# Side-chain swaps in an antibody against a Pseudomonas carrier domain

The target is a carrier domain-containing protein from Pseudomonas, possibly shown here as just one domain. The site spans its N-terminus, neighboring helices and loops.

Target sequence: MTGNLIEQKIRHFFIEDMVKDNVRNAASTDELDLDSLDQTELRVFLDEDFGIKFSELPDIDPFTTIEEIVEFIQKHSRIETV

The binder is an antibody Fv with a heavy chain (HC) and a light chain (LC).

Starting design: VH: QVQLQQWGAGLLKPSETLSLTCAVYGGSFRNVVWSWIRQPPGKGLEWIGEILGSEGTNYNPSLKSRVTMSVDTSKNQFSLKVSSVTAADTAVYFCARFEISGVGLDVWGKGTTVTVSS VL: QSVLTQPPSASGTPGQRVSISCSGSSSNHYSKYVWWYQQLPGTAPKLLIFLNDERPSGVPDRFSGSKSGTSASLAISGLRSEDEADYYCAADDRTNKEDVFGTGTKVTVL

Predicted complex (target, then binder):
């Protein structure tokens, strides 16, 4: 239900924080060609913004598309309650 | 437990602006999407829009030109406005919460009946 | 136009199994995840199934979900009179950037 808002947040991260301007025109199913530094920065972002602790997960394959990242967030994001 | 309480005017004339408010008790805004859904009498559910925290919004394209959602984080409230109402906007309006972890719309308000008169 | 199509109705006698389908247009790209909601008469909807096949706490295991390709299904085993309700699937339409509810299925217990 919230995948489209998660996508907006991911695109903002890639465009504004990682300066990957080619993401502006990429479909969610297009391959992003993320290198190992990109994958590391993405995992930090997922931890900081969605509470996803990769040290607590089995080995995860590198992400290749926006859609994969969104679906991963939907499954693994942690709920914080006050 | 997270609870939602909703209110607003229930009877409107055509061309008026519908205004509804939903208050959140026992929850936080982080990684939580606040949503409005409506249900015309005897019909199915129609998603109106969603807001992620205080920043991102997404609206039903068929309603987008008339819909505004907002959040007041100091009051733990979020609001819906629908301008230029007609009889087609007569429905029960629900506020709801979607936890971004993929659990879904797990907390719903009780609904507000809105009738647009002739 | 985004449409998740469900049968308008389904029925069974107590103890039977009832299944409800949910399918999207092949021209639209939907996310791989489907949610199911139960709406008892006169009440707000309640989350029943999330991420295709997961149950929230408090939902009995006689409710189960599945998805294969573009088609999802909700099954109610051991049907009870309190299961008489409207059931909605939901998904993200990634083509049109909207959240979509299914057309709804009224389950009647005979």
């Amino acid at each position: 239900m919230t995948g489209n808002l998660i996508e907006q947040k991911i695109r903002h991260f890639f465009i504004e924080d990682m300066v990957k301007d080619n993401v502006r025109n990429a479909a969610s199913t297009d391959e992003l060609d993320l290198d190992s530094l990109d994958q590391t920065e993405l995992r930090v972002f997922l931890d900081e913004d969605f509470g996803i602790k990769f040290s607590e997960l089995p080995d995860i394959d590198p992400f290749t598309t926006i859609e994969e990242i969104v679906e991963f967030i939907q499954k693994h994001s942690r709920i914080e309650t006050v | 437990q997270v609870q939602l309480q909703q209110w607003g005017a229930g009877l409107l004339k055509p061309s008026e602006t519908l205004s509804l408010t939903c208050a959140v008790y026992g929850g936080s805004f982080r990684n939580v999407v606040w949503s409005w859904i409506r249900q015309p009498p005897g019909k199915g559910l129609e998603w109106i829009g969603e807001i992620l925290g205080s920043e991102g919004t997404n609206y039903n394209p068929s309603l987008k030109s008339r819909v505004t959602m907002s959040v007041d984080t100091s009051k733990n409230q979020f609001s819906l406005k629908v301008s230029s109402v007609t009889a087609a906007d007569t429905a029960v309006y629900f506020c709801a919460r979607f936890e971004i972890s993929g659990v879904g719309l797990d907390v719903w308000g009780k609904g507000t009946t809105v009738t647009v008169s002739s | 136009q985004s449409v998740l199509t469900q049968p308008p109705s389904a029925s069974g006698t107590p103890g039977q199994r009832v299944s409800i389908s949910c399918s999207g247009s092949s021209s639209n790209h939907y996310s791989k995840y489907v949610w199911w909601y139960q709406q008892l008469p006169g009440t707000a909807p309640k989350l029943l199934i999330f991420l295709n096949d997961e149950r929230p706490s408090g939902v009995p295991d006689r409710f189960s979900g599945s998805k294969s390709g573009t088609s999802a299904s909700l099954a109610i085993s051991g049907l009870r009179s309190e299961d008489e309700a409207d059931y909605y699937c939901a998904a993200d339409d990634r083509t049109n950037k909207e959240d979509v509810f299914g057309t709804g299925t009224k389950v009647t217990v005979l």

Numbering is sequential along each chain, and residues without an HC or LC label belong to the target. All structures and binding effects here are computed predictions, not experimental measurements. Each step makes one swap in the baseline, the best design so far.

## Step 1: LC D99N

Problem: Is LC D99N predicted to improve binding, or is it a liability?

Solution: Neither; it is about neutral, and the baseline stays. Aspartate and asparagine both rest against M1 from CDR-L3, suggesting that this contact needs no charge. The backbone of LC E98 loses a hydrogen bond to N4 at no evident cost.

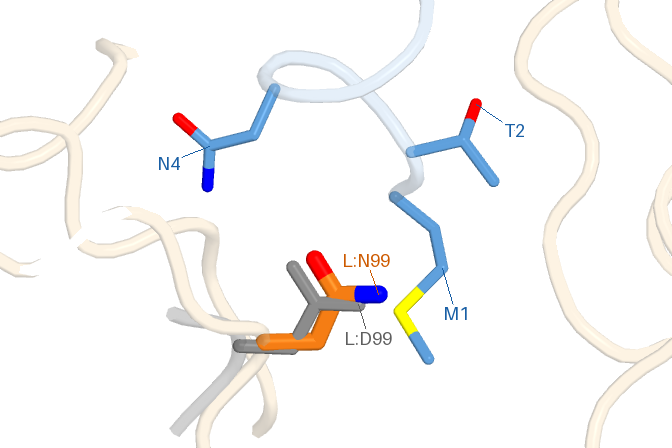
LC D99N near target M1, T2 and N4, with the old side chain gray, the new one orange and target residues blue. Only one of the repeated predictions is pictured each time, with dashes for its possible hydrogen bonds; some don't hold up in repeat predictions, and the text doesn't count them.

## Step 2: HC I100M

Problem: Predict the direction in which HC I100M shifts affinity.

Solution: Neither direction; predicted affinity is about unchanged, so isoleucine stays. Either hydrophobic side chain lies against I6 and F50 from CDR-H3. Methionine's backbone gains a hydrogen bond to S77 while HC R30 loses one to the E48 backbone, perhaps an even trade.

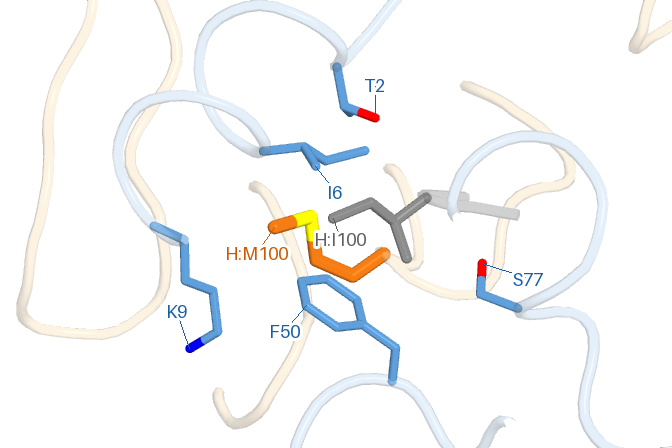
HC I100M beside target I6, F50 and S77.

## Step 3: LC D92M

Problem: Does LC D92M make this a better binder?

Solution: No, it is predicted to make a far worse one and is dropped. This CDR-L3 aspartate touches M1 and hydrogen-bonds to Q74 and the backbones of M1 and G3. With methionine, the antibody cannot be placed reliably, probably because a nonpolar side chain cannot replace those bonds.

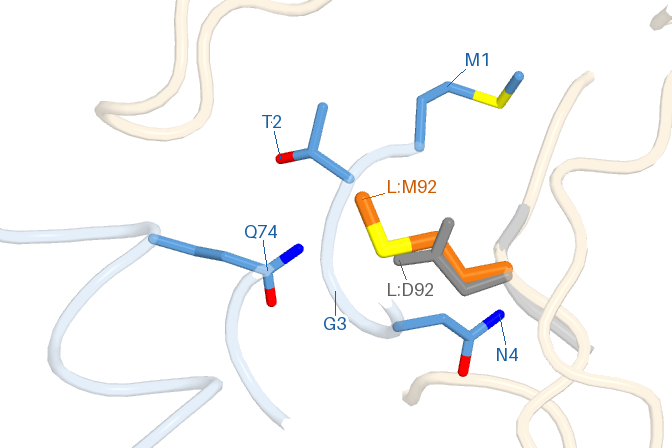
LC D92M, laid onto the baseline's pose, near target M1, G3 and Q74.

## Step 4: HC G27V

Problem: Explain how HC G27V changes binding.

Solution: It boosts predicted binding and enters the baseline. Neither residue makes lasting contact with the target from this CDR-H1 position, and HC F98 loses its contact with T2, so the contacts do not explain the gain. Valine may restrain a loop that glycine leaves flexible.

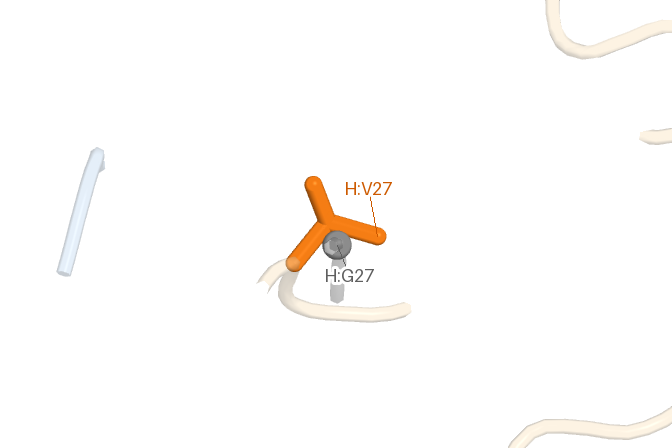
HC G27V, with no target residue close enough to draw.

## Step 5: HC G56Q

Problem: Is modelled binding worse or better with HC G56Q?

Solution: Worse, so the baseline stands. In CDR-H2, glycine only grazes L5 and Q8, and glutamine merely extends that light touch to K9. Elsewhere, HC I100 leaves T2 and I6, and LC D92 loses a hydrogen bond to the T2 backbone. HC F98 regains T2 and LC R94 forms a salt bridge with E67, apparently too little to compensate.

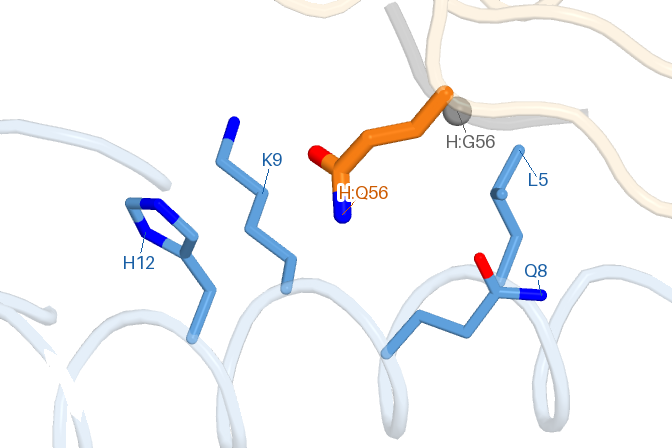
HC G56Q near target L5, Q8, K9 and H12.

## Step 6: LC R94G

Problem: Does LC R94G improve binding, or is it a liability?

Solution: It is a severe predicted liability and is set aside. This CDR-L3 arginine lies against G3 and E7, forms a salt bridge with E7, and hydrogen-bonds to N4 and the G3 backbone. Glycine offers neither reach nor charge, which likely explains why no dependable bound arrangement emerges.

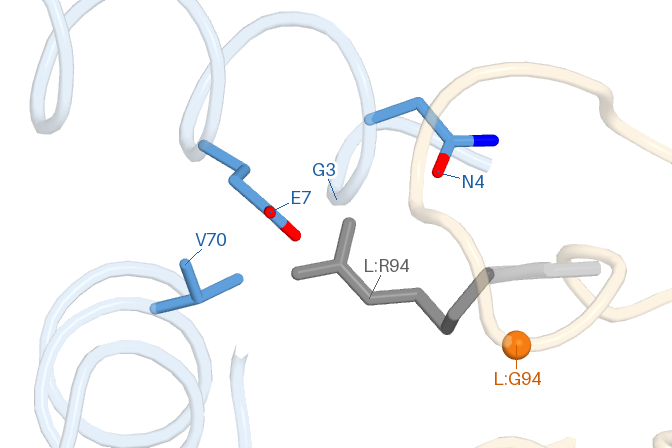
LC R94G, laid onto the baseline's pose, near target G3, N4 and E7.

## Step 7: HC G56I

Problem: Predict the direction in which HC G56I shifts affinity.

Solution: Upward; predicted affinity rises, and the swap joins the baseline. Where glycine hardly reaches the target, isoleucine settles against L5, Q8 and K9. The HC T57 backbone gains a hydrogen bond to Q8, HC N31 meets F50 and HC L105 meets I79, although LC R94 no longer rests on G3. Given glutamine's result, this helix face seems to favor a branched hydrophobic group over size alone.

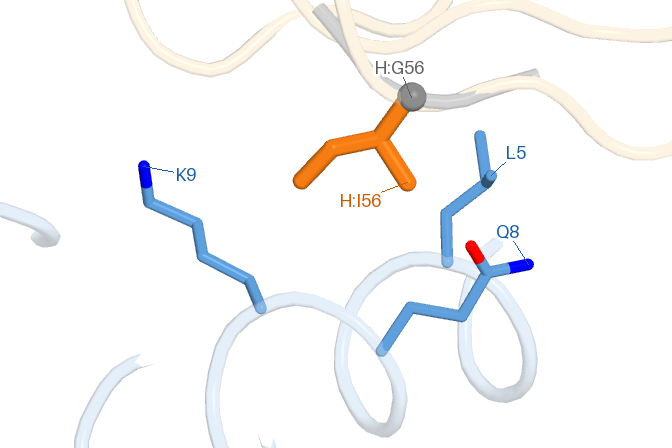
HC G56I beside target L5, Q8 and K9.

## Step 8: LC H29Y

Problem: Does LC H29Y make this a better binder?

Solution: No, it is predicted to be much the same, and histidine stays. Its hydrogen bond from CDR-L1 to E67 gives way to tyrosine's contact with T29 and E67. The added surface may offset the lost bond.

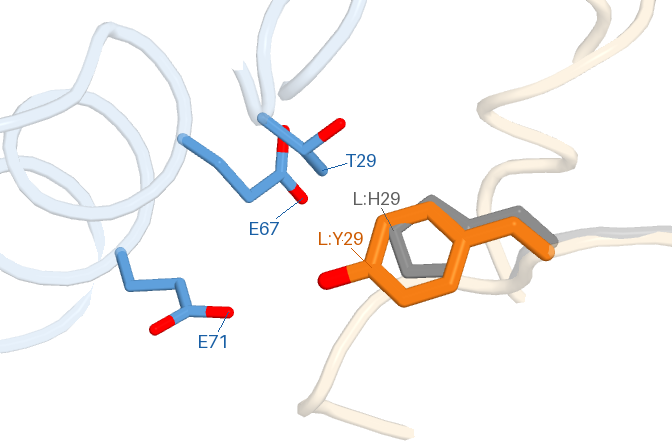
LC H29Y near target T29, E67 and E71.

## Step 9: LC D92F

Problem: Explain briefly how LC D92F changes binding.

Solution: It sharply erodes predicted binding and is discarded. In this baseline, aspartate touches M1 and hydrogen-bonds to Q74 and the T2 and G3 backbones. Phenylalanine, like methionine, yields no trustworthy model of the complex. Both results suggest a need for a compact hydrogen-bond acceptor, though they do not separate size from charge or polarity.

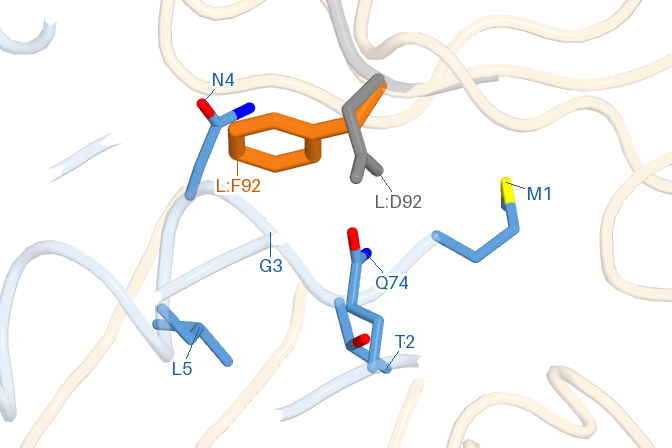
LC D92F, laid onto the baseline's pose, near target M1, T2, G3 and Q74.

## Step 10: HC L52I

Problem: Is computed binding worse or better with HC L52I?

Solution: Worse, so leucine remains. Isoleucine keeps this CDR-H2 contact with L5 and adds K9, while LC L51 gains K75 and HC S101 loses S77. These changes do not clearly explain the decline. Branching nearer the backbone may shift how the loops sit.

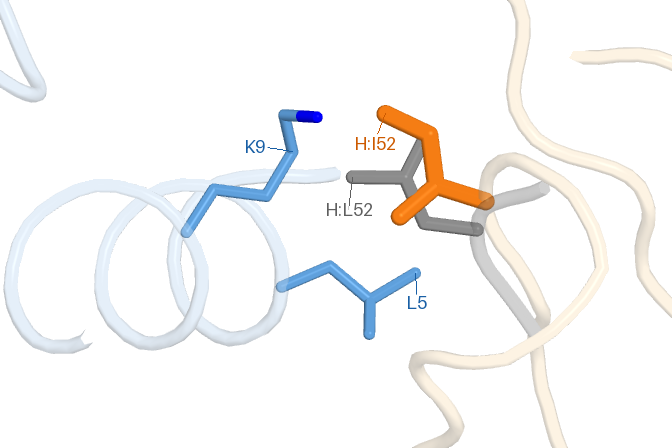
HC L52I beside target L5 and K9.

## Step 11: LC Y33Q

Problem: Does LC Y33Q improve binding, or is it a liability?

Solution: It is a predicted liability and is not kept. The CDR-L1 tyrosine lies against E71 and Q74, whereas glutamine only brushes Q74 and K75. LC D92 also loses its hydrogen bond to Q74. A salt bridge gained between LC K32 and E71 apparently cannot make up for the missing ring.

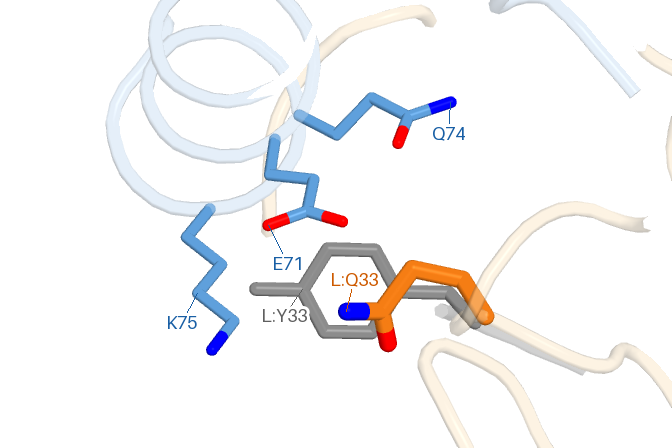
LC Y33Q near target E71, Q74 and K75.

## Step 12: LC Y33F

Problem: Predict the direction in which LC Y33F shifts affinity.

Solution: Neither direction; expected affinity is about the same, and tyrosine stays. Phenylalanine preserves the contacts with E71 and Q74. Together with the glutamine result, this suggests that the aromatic ring matters and its hydroxyl is dispensable.

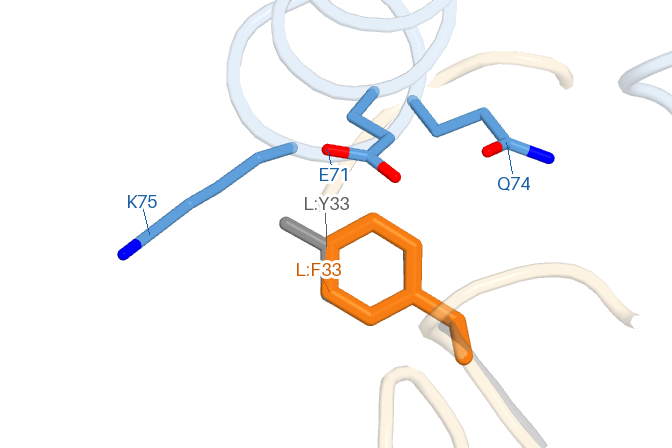
LC Y33F near target E71, Q74 and K75.

## Step 13: LC A90G

Problem: Does LC A90G make this a better binder?

Solution: No, predicted binding hardly differs, and the baseline holds. Alanine touches M1 from CDR-L3, while glycine scarcely reaches it. Several other binder residues surround M1, which may make this methyl group expendable.

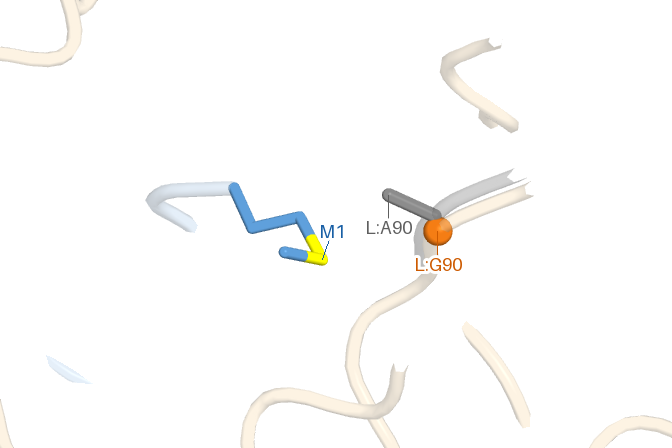
LC A90G beside target M1.

## Step 14: HC F98A

Problem: Explain how HC F98A changes binding.

Solution: It boosts modelled binding and is carried into the baseline. Phenylalanine sits against M1 from CDR-H3, whereas alanine only skims T2. However, HC L105 now reaches M1, the HC S101 backbone hydrogen-bonds to T2, and LC L51 meets Q74. Contacts lapse between HC N31 and F50, HC I56 and K9, and HC I100 and T2. Removing the ring may let the loop settle more favorably around the target's N-terminus.

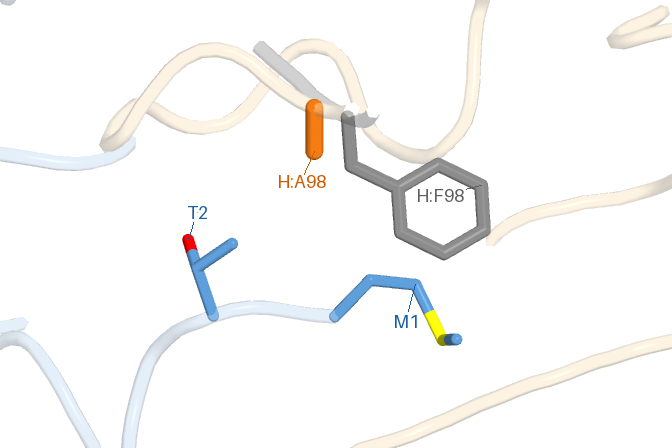
HC F98A beside target M1 and T2.

## Step 15: HC G102T

Problem: Is predicted binding worse or better with HC G102T?

Solution: Worse, so glycine stays. Its backbone in CDR-H3 hydrogen-bonds to the backbone of Q74, while threonine's bonds to S77 instead. HC S101 loses its bond to T2, LC E54 its salt bridge with K75, and HC L52 its contact with K9. Added contacts from HC I56 to K9, HC V103 to Q74 and LC Y33 to K75 do not appear to compensate. Glycine probably permits a loop shape that threonine disfavors.

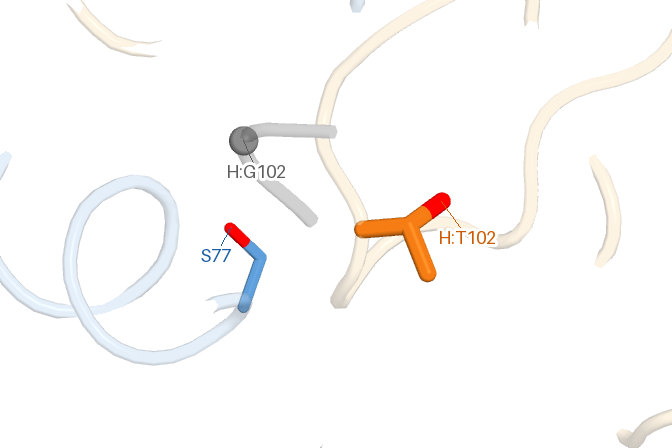
HC G102T near target S77, with the old binder laid onto the new pose.

## The resulting design

The best design carries HC G27V, HC G56I and HC F98A. It is predicted to bind far better than the start, and its interface is modelled with confidence.

Final design: VH: QVQLQQWGAGLLKPSETLSLTCAVYGVSFRNVVWSWIRQPPGKGLEWIGEILGSEITNYNPSLKSRVTMSVDTSKNQFSLKVSSVTAADTAVYFCARAEISGVGLDVWGKGTTVTVSS VL: QSVLTQPPSASGTPGQRVSISCSGSSSNHYSKYVWWYQQLPGTAPKLLIFLNDERPSGVPDRFSGSKSGTSASLAISGLRSEDEADYYCAADDRTNKEDVFGTGTKVTVL

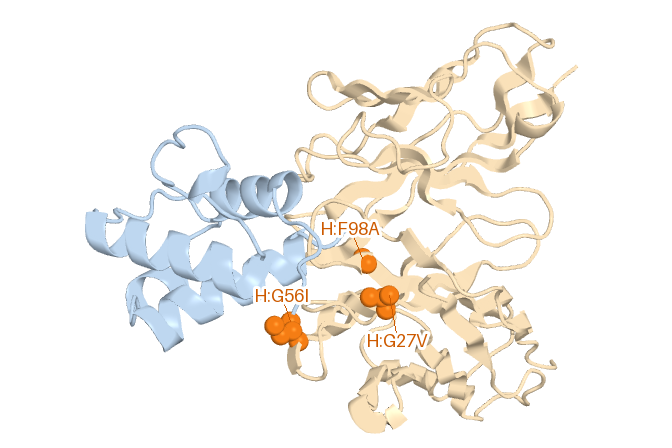
The final complex, with the target pale blue, the binder pale orange and side chains that differ from the start as orange spheres.

## What this target wants from a binder

The predictions favor polar anchors in CDR-L3: aspartate at LC 92 for the target's N-terminal backbone and Q74, and arginine at LC 94 for N4, E7 and E67. They also favor an aromatic ring at LC 33 against E71 and Q74, isoleucine at HC 56 and leucine at HC 52 along the first helix, and either isoleucine or methionine at HC 100 against I6 and F50.

Small residues are preferred at HC 98 and HC 102, apparently letting the CDR-H3 backbone bond to the target. Valine is favored over glycine at HC 27 despite making no steady contact. LC 29, LC 90 and LC 99 tolerate the swaps tried.

The predictions argue most strongly against large nonpolar residues at LC 92 and against removing the LC R94 side chain. They also disfavor glutamine at HC 56 or LC 33, isoleucine at HC 52, phenylalanine at HC 98 and threonine at HC 102.